The starting design is a nanobody with no dependable modelled position on its target, the bacterial co-chaperonin GroES. All structures and binding effects here are predictions from evaluating computer-built interfaces, not measurements.

Target: MSVRPLHNKILVERDEAEGRTESGIYLPESSKDRPKTGTIKAVGDGSLNTETGERIPLTVKAGDRVIFSSYAGTEIKLDGEELLIMSEDDILAIID

Starting design: QLQLVESGGGLVQPGGSLRLSCEASGFTFDTGFMAWYRQAPGKQRELVAFIIRDLLTGYADSVKGRFTISRDNAKNTVYLQMNSLRPEDTAIYYCAKPETRSIDKEPDYWGKGTPVTVSS

Predicted structure:
Amino acid sequence: MSVRPLHNKILVERDEAEGRTESGIYLPESSKDRPKTGTIKAVGDGSLNTETGERIPLTVKAGDRVIFSSYAGTEIKLDGEELLIMSEDDILAIID
Amino acid sequence: QLQLVESGGGLVQPGGSLRLSCEASGFTFDTGFMAWYRQAPGKQRELVAFIIRDLLTGYADSVKGRFTISRDNAKNTVYLQMNSLRPEDTAIYYCAKPETRSIDKEPDYWGKGTPVTVSS
Repeated sequence: MSVRPLHNKILVERDEAEGRTESGIYLPESSKDRPKTGTIKAVGDGSLNTETGERIPLTVKAGDRVIFSSYAGTEIKLDGEELLIMSEDDILAIID
Repeated sequence: QLQLVESGGGLVQPGGSLRLSCEASGFTFDTGFMAWYRQAPGKQRELVAFIIRDLLTGYADSVKGRFTISRDNAKNTVYLQMNSLRPEDTAIYYCAKPETRSIDKEPDYWGKGTPVTVSS
């Protein structure tokens, strides 16, 4: 199943609660009010500039790991996976 | 009571195009999630495409790049634009409304279907 977020939307797979990752200390399970992390699965084509007809590309891409607010996004189940659809604007940071 | 009525099916040659329409009537609370399914003779019904409001569209791999789902909220209508049709696209096409945002669950509401035949 192939999915396409629209406009400036992104599809994110949220990390499960976990302790430590390879990149360092991550948010613990007990910090449920803290920002969440996840991996971008797909990004939209960007917002349309109606004056020029050009798409404004997103600053994130598939594969990026990101930090976002714990209340961001709309949940969807696809192929047994819990995924989130959110706006690029809901991204707080990219994790390098 | 929610009713779904499909139209636009018919006979078309390979490589041709059709646009299916699904008009929803009755109670359509939180109706941002709509889907198209199809059932070929002797096969199980399969998901073809879905749309969630202005957020996301999804497509079966067999139709990606050829089919486009879209929505006209003013007309309470969902469309399936089918381009580059192939004989294997021959099926009865159903409009459906899932009750939840779970693609894995069978939808609760179905139209009667509109037949599409792709043949010389």

Residues are numbered sequentially along each chain, not by an antibody scheme.

## Round 1: L56V

Does L56V, which shortens a CDR2 leucine with no established contacts, improve recognition of GroES? No, predicted recognition is about the same. The variant also lacks a reliable pose, so we keep the starting design.

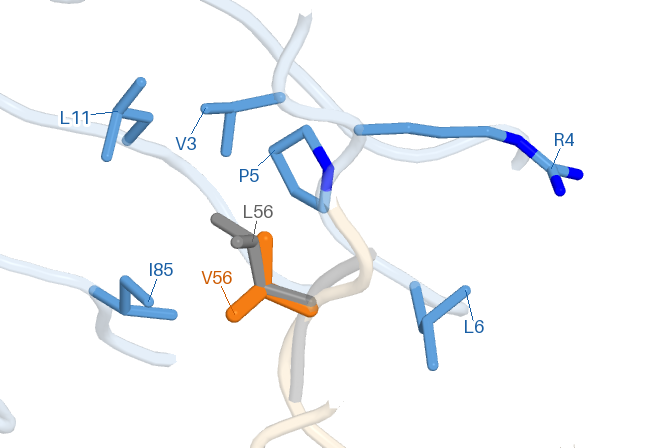
L56V, with the old side chain gray, the new one orange, and target residues including Arg4, Pro5 and Ile85 blue. Throughout, dashed lines are the polar contacts of just the one model drawn; the discussion ignores those that don't recur across predictions.

## Round 2: F50R

F50R puts a positive charge in place of a CDR2 aromatic ring whose partners are uncertain. Does the variant gain or lose affinity? It is predicted to lose affinity. Losing a hydrophobic surface may matter, but there is no trustworthy pose to confirm that.

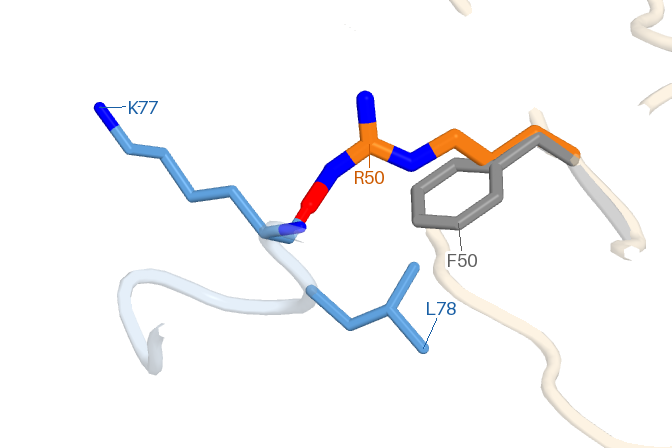
F50R, with the old binder laid onto the new pose, beside target Lys77 and Leu78.

## Round 3: G58F

Does binding rise with G58F, which adds a large ring at a CDR2 glycine with no known partners? It doesn't; predicted binding falls. The placement remains unsettled, so contacts offer no explanation.

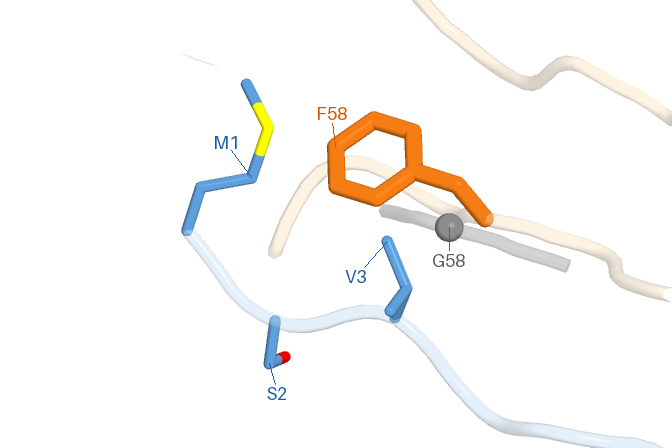
G58F beside target Met1, Ser2 and Val3.

## Round 4: R101Y

R101Y exchanges a CDR3 arginine, its contacts undefined, for a neutral aromatic residue. Does recognition improve? Yes, predicted recognition improves, and this becomes the best design so far.

The nanobody now has a defined pose. Its Tyr101 rests against target Thr74 and Ile76 and makes a backbone hydrogen bond with Lys77. Removing a positive charge beside that lysine plausibly helps.

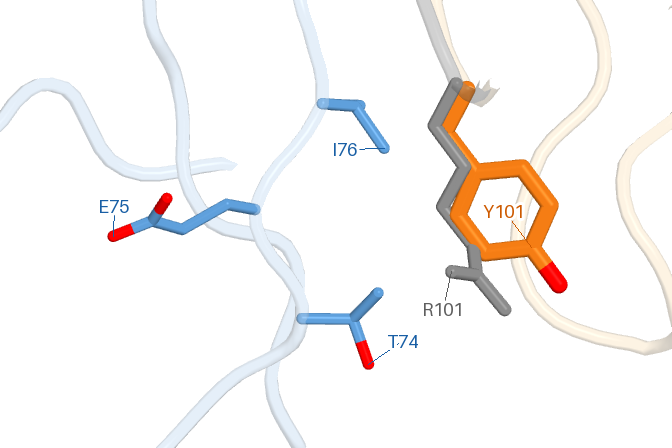
R101Y beside target Thr74, Glu75 and Ile76.

## Round 5: T57V

Thr57 in CDR2 pairs its backbone with target Arg4 and touches Leu6. Does T57V, replacing a hydroxyl with a methyl, gain or lose affinity? It gains predicted affinity, and we carry it forward with R101Y.

Val57 keeps both interactions and also packs against Arg4, although binder Leu56 loses contact with target Ile85. A fully nonpolar side chain probably suits the neighbouring leucine better.

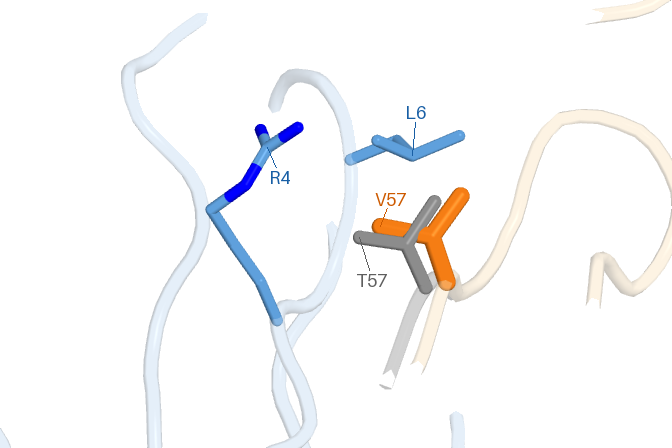
T57V beside target Arg4 and Leu6.

## Round 6: I103W

Ile103 in CDR3 shares a backbone hydrogen bond with target Lys77 and leans on Leu78. Does I103W raise binding? It doesn't; it lowers modelled binding.

Tryptophan still reaches Leu78, but the backbone bond disappears. Binder Ile52 also loses target Ile76, while binder Asp104 loses both its hydrogen bond and its like-charge approach to target Asp79. The bulky ring seems to push the loop out of place.

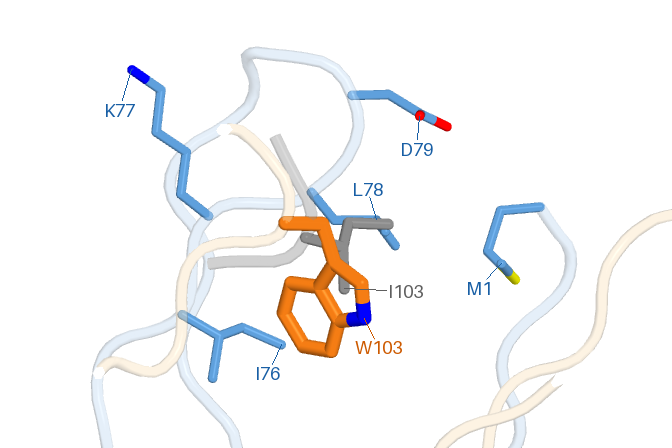
I103W with target residues including Ile76, Lys77, Leu78 and Asp79.

## Round 7: L56H

Binder Leu56 lies against target Arg4 and Pro5. Does L56H, introducing a polar ring, improve recognition? No, predicted recognition is far worse. The complex no longer has a reliable pose, suggesting that histidine's shape or polarity fits poorly where an aliphatic chain sat.

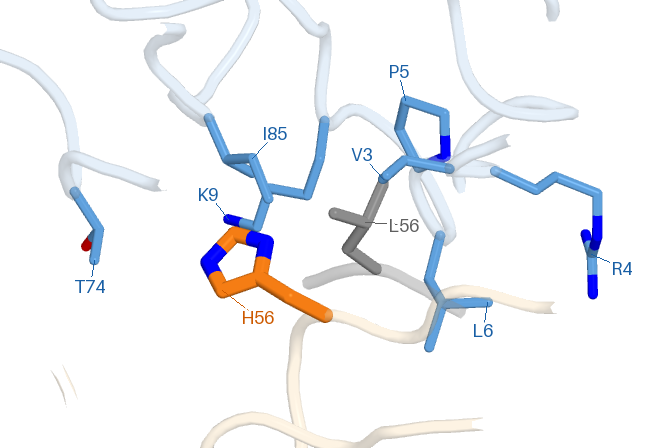
L56H with target residues including Arg4, Pro5 and Ile85.

## Round 8: L55V

Binder Leu55 bonds backbone to backbone with target Leu6 and touches Lys9 and Ile85. Does L55V gain or lose affinity against the best design so far? It loses predicted affinity. Valine retains the same partners, so the contacts alone don't explain this; perhaps its shorter reach makes the packing looser.

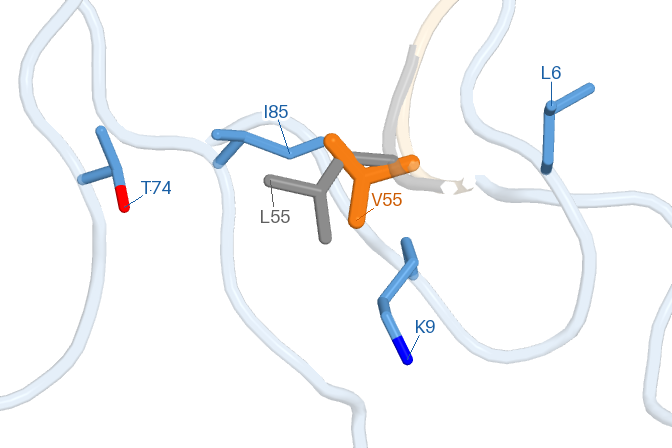
L55V beside target Leu6, Lys9, Thr74 and Ile85.

## Round 9: L56F

Does L56F raise binding by offering target Arg4 and Pro5 a nonpolar ring in place of leucine? It doesn't; computed binding drops sharply, and the pose becomes uncertain. Since phenylalanine and histidine both fare badly, ring shape or bulk is a likelier problem than polarity alone.

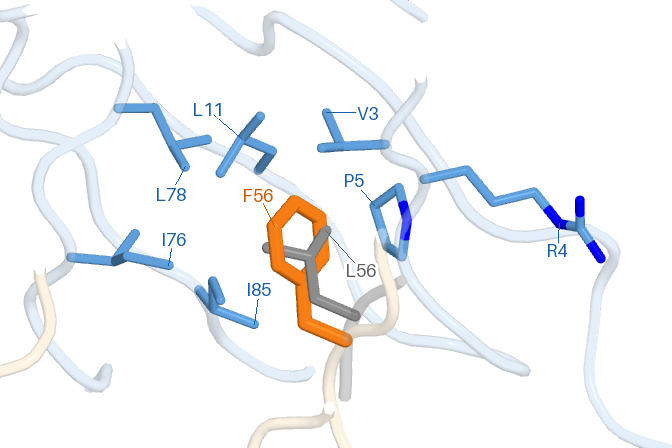
L56F with target residues including Val3, Arg4, Pro5 and Ile85.

## Round 10: D54E

Binder Asp54 only grazes target Leu6, His7 and Lys9. Does lengthening it through D54E improve recognition? No, predicted recognition is essentially unaffected, and aspartate stays. Glutamate brushes the same residues just as lightly, so the extra reach apparently finds nothing useful.

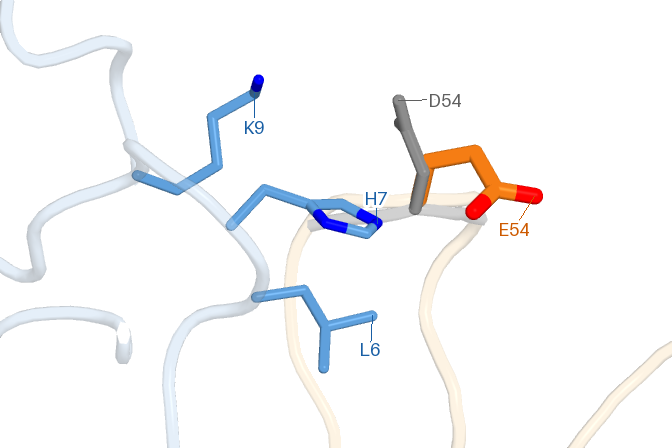
D54E beside target Leu6, His7 and Lys9.

## Round 11: Y101R

Y101R restores arginine where binder Tyr101 touches target Thr74 and Ile76 and bonds to Lys77. Is affinity gained or lost? The prediction is a loss.

Arginine keeps the backbone bond and Thr74 but trades Ile76 for Glu75, while binder Leu56 regains target Ile85. Nearness to the acidic Glu75 apparently cannot make up for lost hydrophobic packing or a positive charge near Lys77.

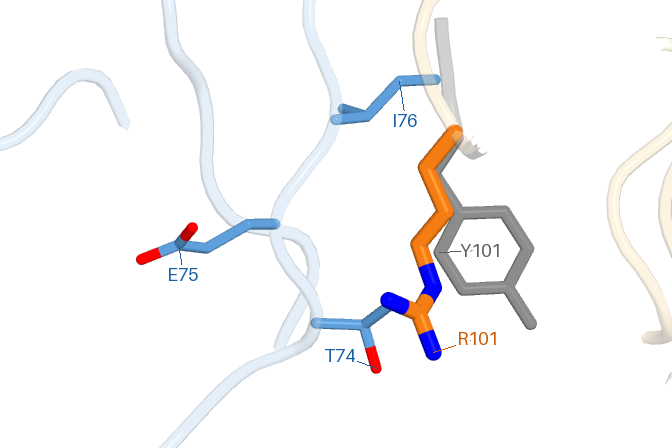
Y101R beside target Thr74, Glu75 and Ile76.

## Round 12: V57F

Binder Val57 nestles against target Arg4 and Leu6, its backbone bonded to Arg4. Does V57F raise binding? It doesn't; predicted binding is much weaker. No dependable pose remains, probably because the ring is too large to let the backbones pair.

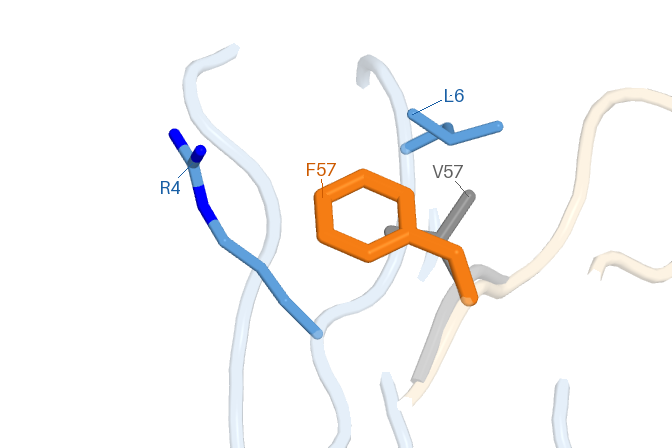
V57F beside target Arg4 and Leu6.

## Round 13: P98S

Pro98 in CDR3 makes no consistent contact with GroES. Does P98S improve recognition? Yes, modelled recognition improves, and the mutation joins the best design so far.

Serine has no lasting target contact either, but binder Asp104 now packs against target Leu78. The effect is probably indirect: removing proline's backbone constraint may let the loop settle more favorably.

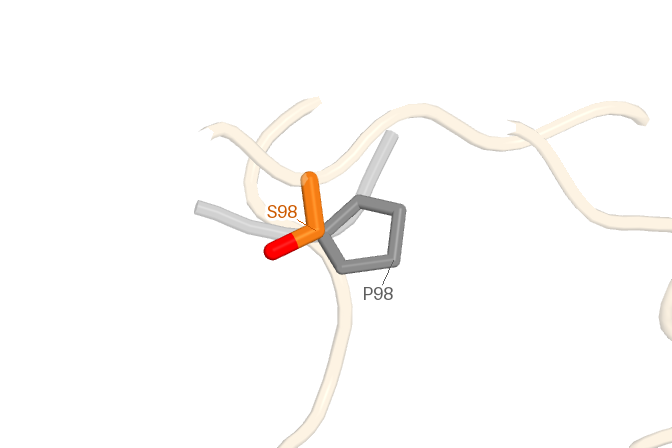
P98S, with no target residue close enough to be drawn.

## Round 14: Y101K

Y101K puts lysine where the binder's tyrosine meets target Thr74 and Ile76 and pairs with Lys77. Does the variant gain or lose affinity? It loses a great deal of predicted affinity.

All these contacts survive, so they don't explain the drop. Taken with arginine's result, it suggests that positive charge is unwelcome here, perhaps through repulsion from Lys77.

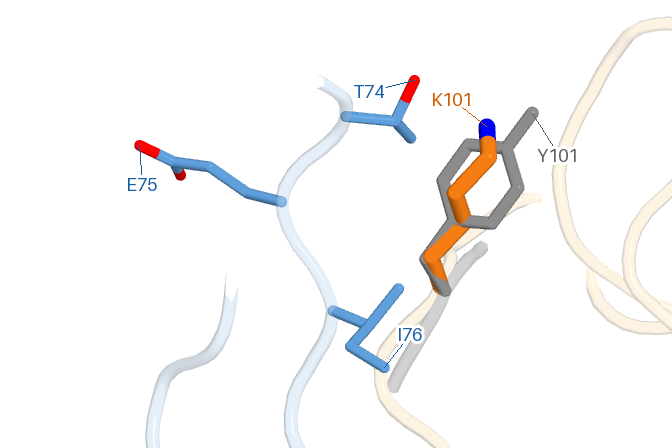
Y101K beside target Thr74, Glu75 and Ile76.

## Round 15: Y101T

Does Y101T raise binding by replacing that same ring, over target Thr74 and Ile76, with a small neutral side chain? It doesn't; predicted binding is about flat, so tyrosine stays.

Threonine retains Ile76 and the Lys77 backbone bond, and exchanges Thr74 packing for a hydrogen bond to the backbone of target Glu75. That bond may compensate, making the ring dispensable.

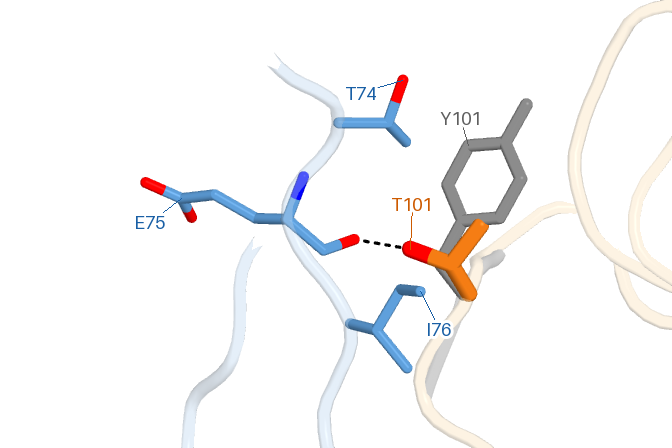
Y101T beside target Thr74, Glu75 and Ile76.

## Round 16: V57I

V57I adds one carbon where binder Val57 meets target Arg4 and Leu6. Is affinity gained or lost? Neither; predicted affinity is roughly conserved, and valine stays. Isoleucine preserves the packing and the Arg4 backbone bond, suggesting that either branched hydrophobic residue fits.

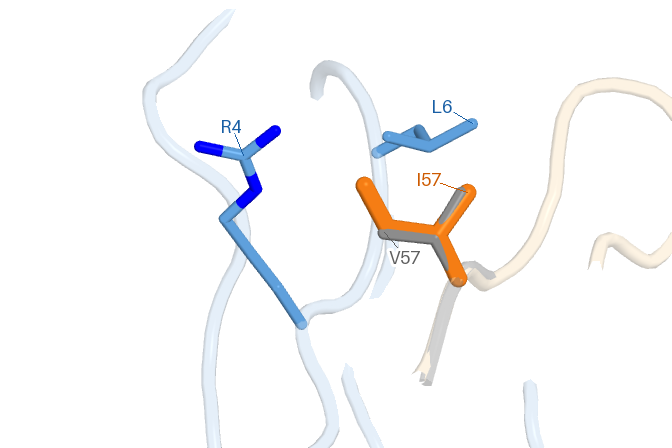
V57I beside target Arg4 and Leu6.

## What does GroES want from a binder?

The best design overall is T57V+P98S+R101Y. It is predicted to bind far better than the start, with moderate confidence in its modelled interface.

Final design: QLQLVESGGGLVQPGGSLRLSCEASGFTFDTGFMAWYRQAPGKQRELVAFIIRDLLVGYADSVKGRFTISRDNAKNTVYLQMNSLRPEDTAIYYCAKSETYSIDKEPDYWGKGTPVTVSS

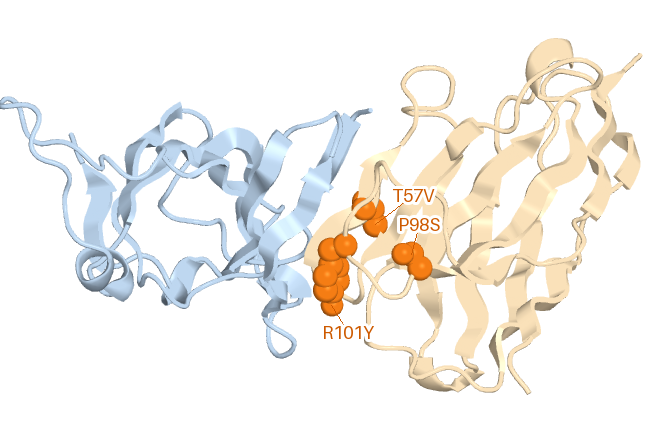
The final complex, with GroES pale blue, the nanobody pale orange, and the side chains changed by T57V+P98S+R101Y as orange spheres.

The predictions favor backbone pairing along two stretches of GroES. In CDR2, Leu55, Val57 and Tyr59 bond to target Leu6, Arg4 and Ser2, respectively. In CDR3, Tyr101 and Ile103 bond to target Lys77, while Asp104 reaches the backbones of Asp79 and Gly80. Hydrophobic packing surrounds these bonds: binder Leu47 and Phe50 meet target Met1, binder Ile52 meets Ile76, and binder Leu55 and Leu56 meet Ile85.

On the binder, the favored side chains are largely aliphatic: leucine at 55 and 56, valine or isoleucine at 57, and isoleucine at 103. Position 101 does best with neutral tyrosine or threonine, and serine is preferred to proline at 98.

The predictions disfavor rings at 56, 57 and 103, shortening Leu55 to valine, and positive charge at 101. Arginine at 50 and phenylalanine at 58 also fare worse, though both were tried only in a design without a settled pose.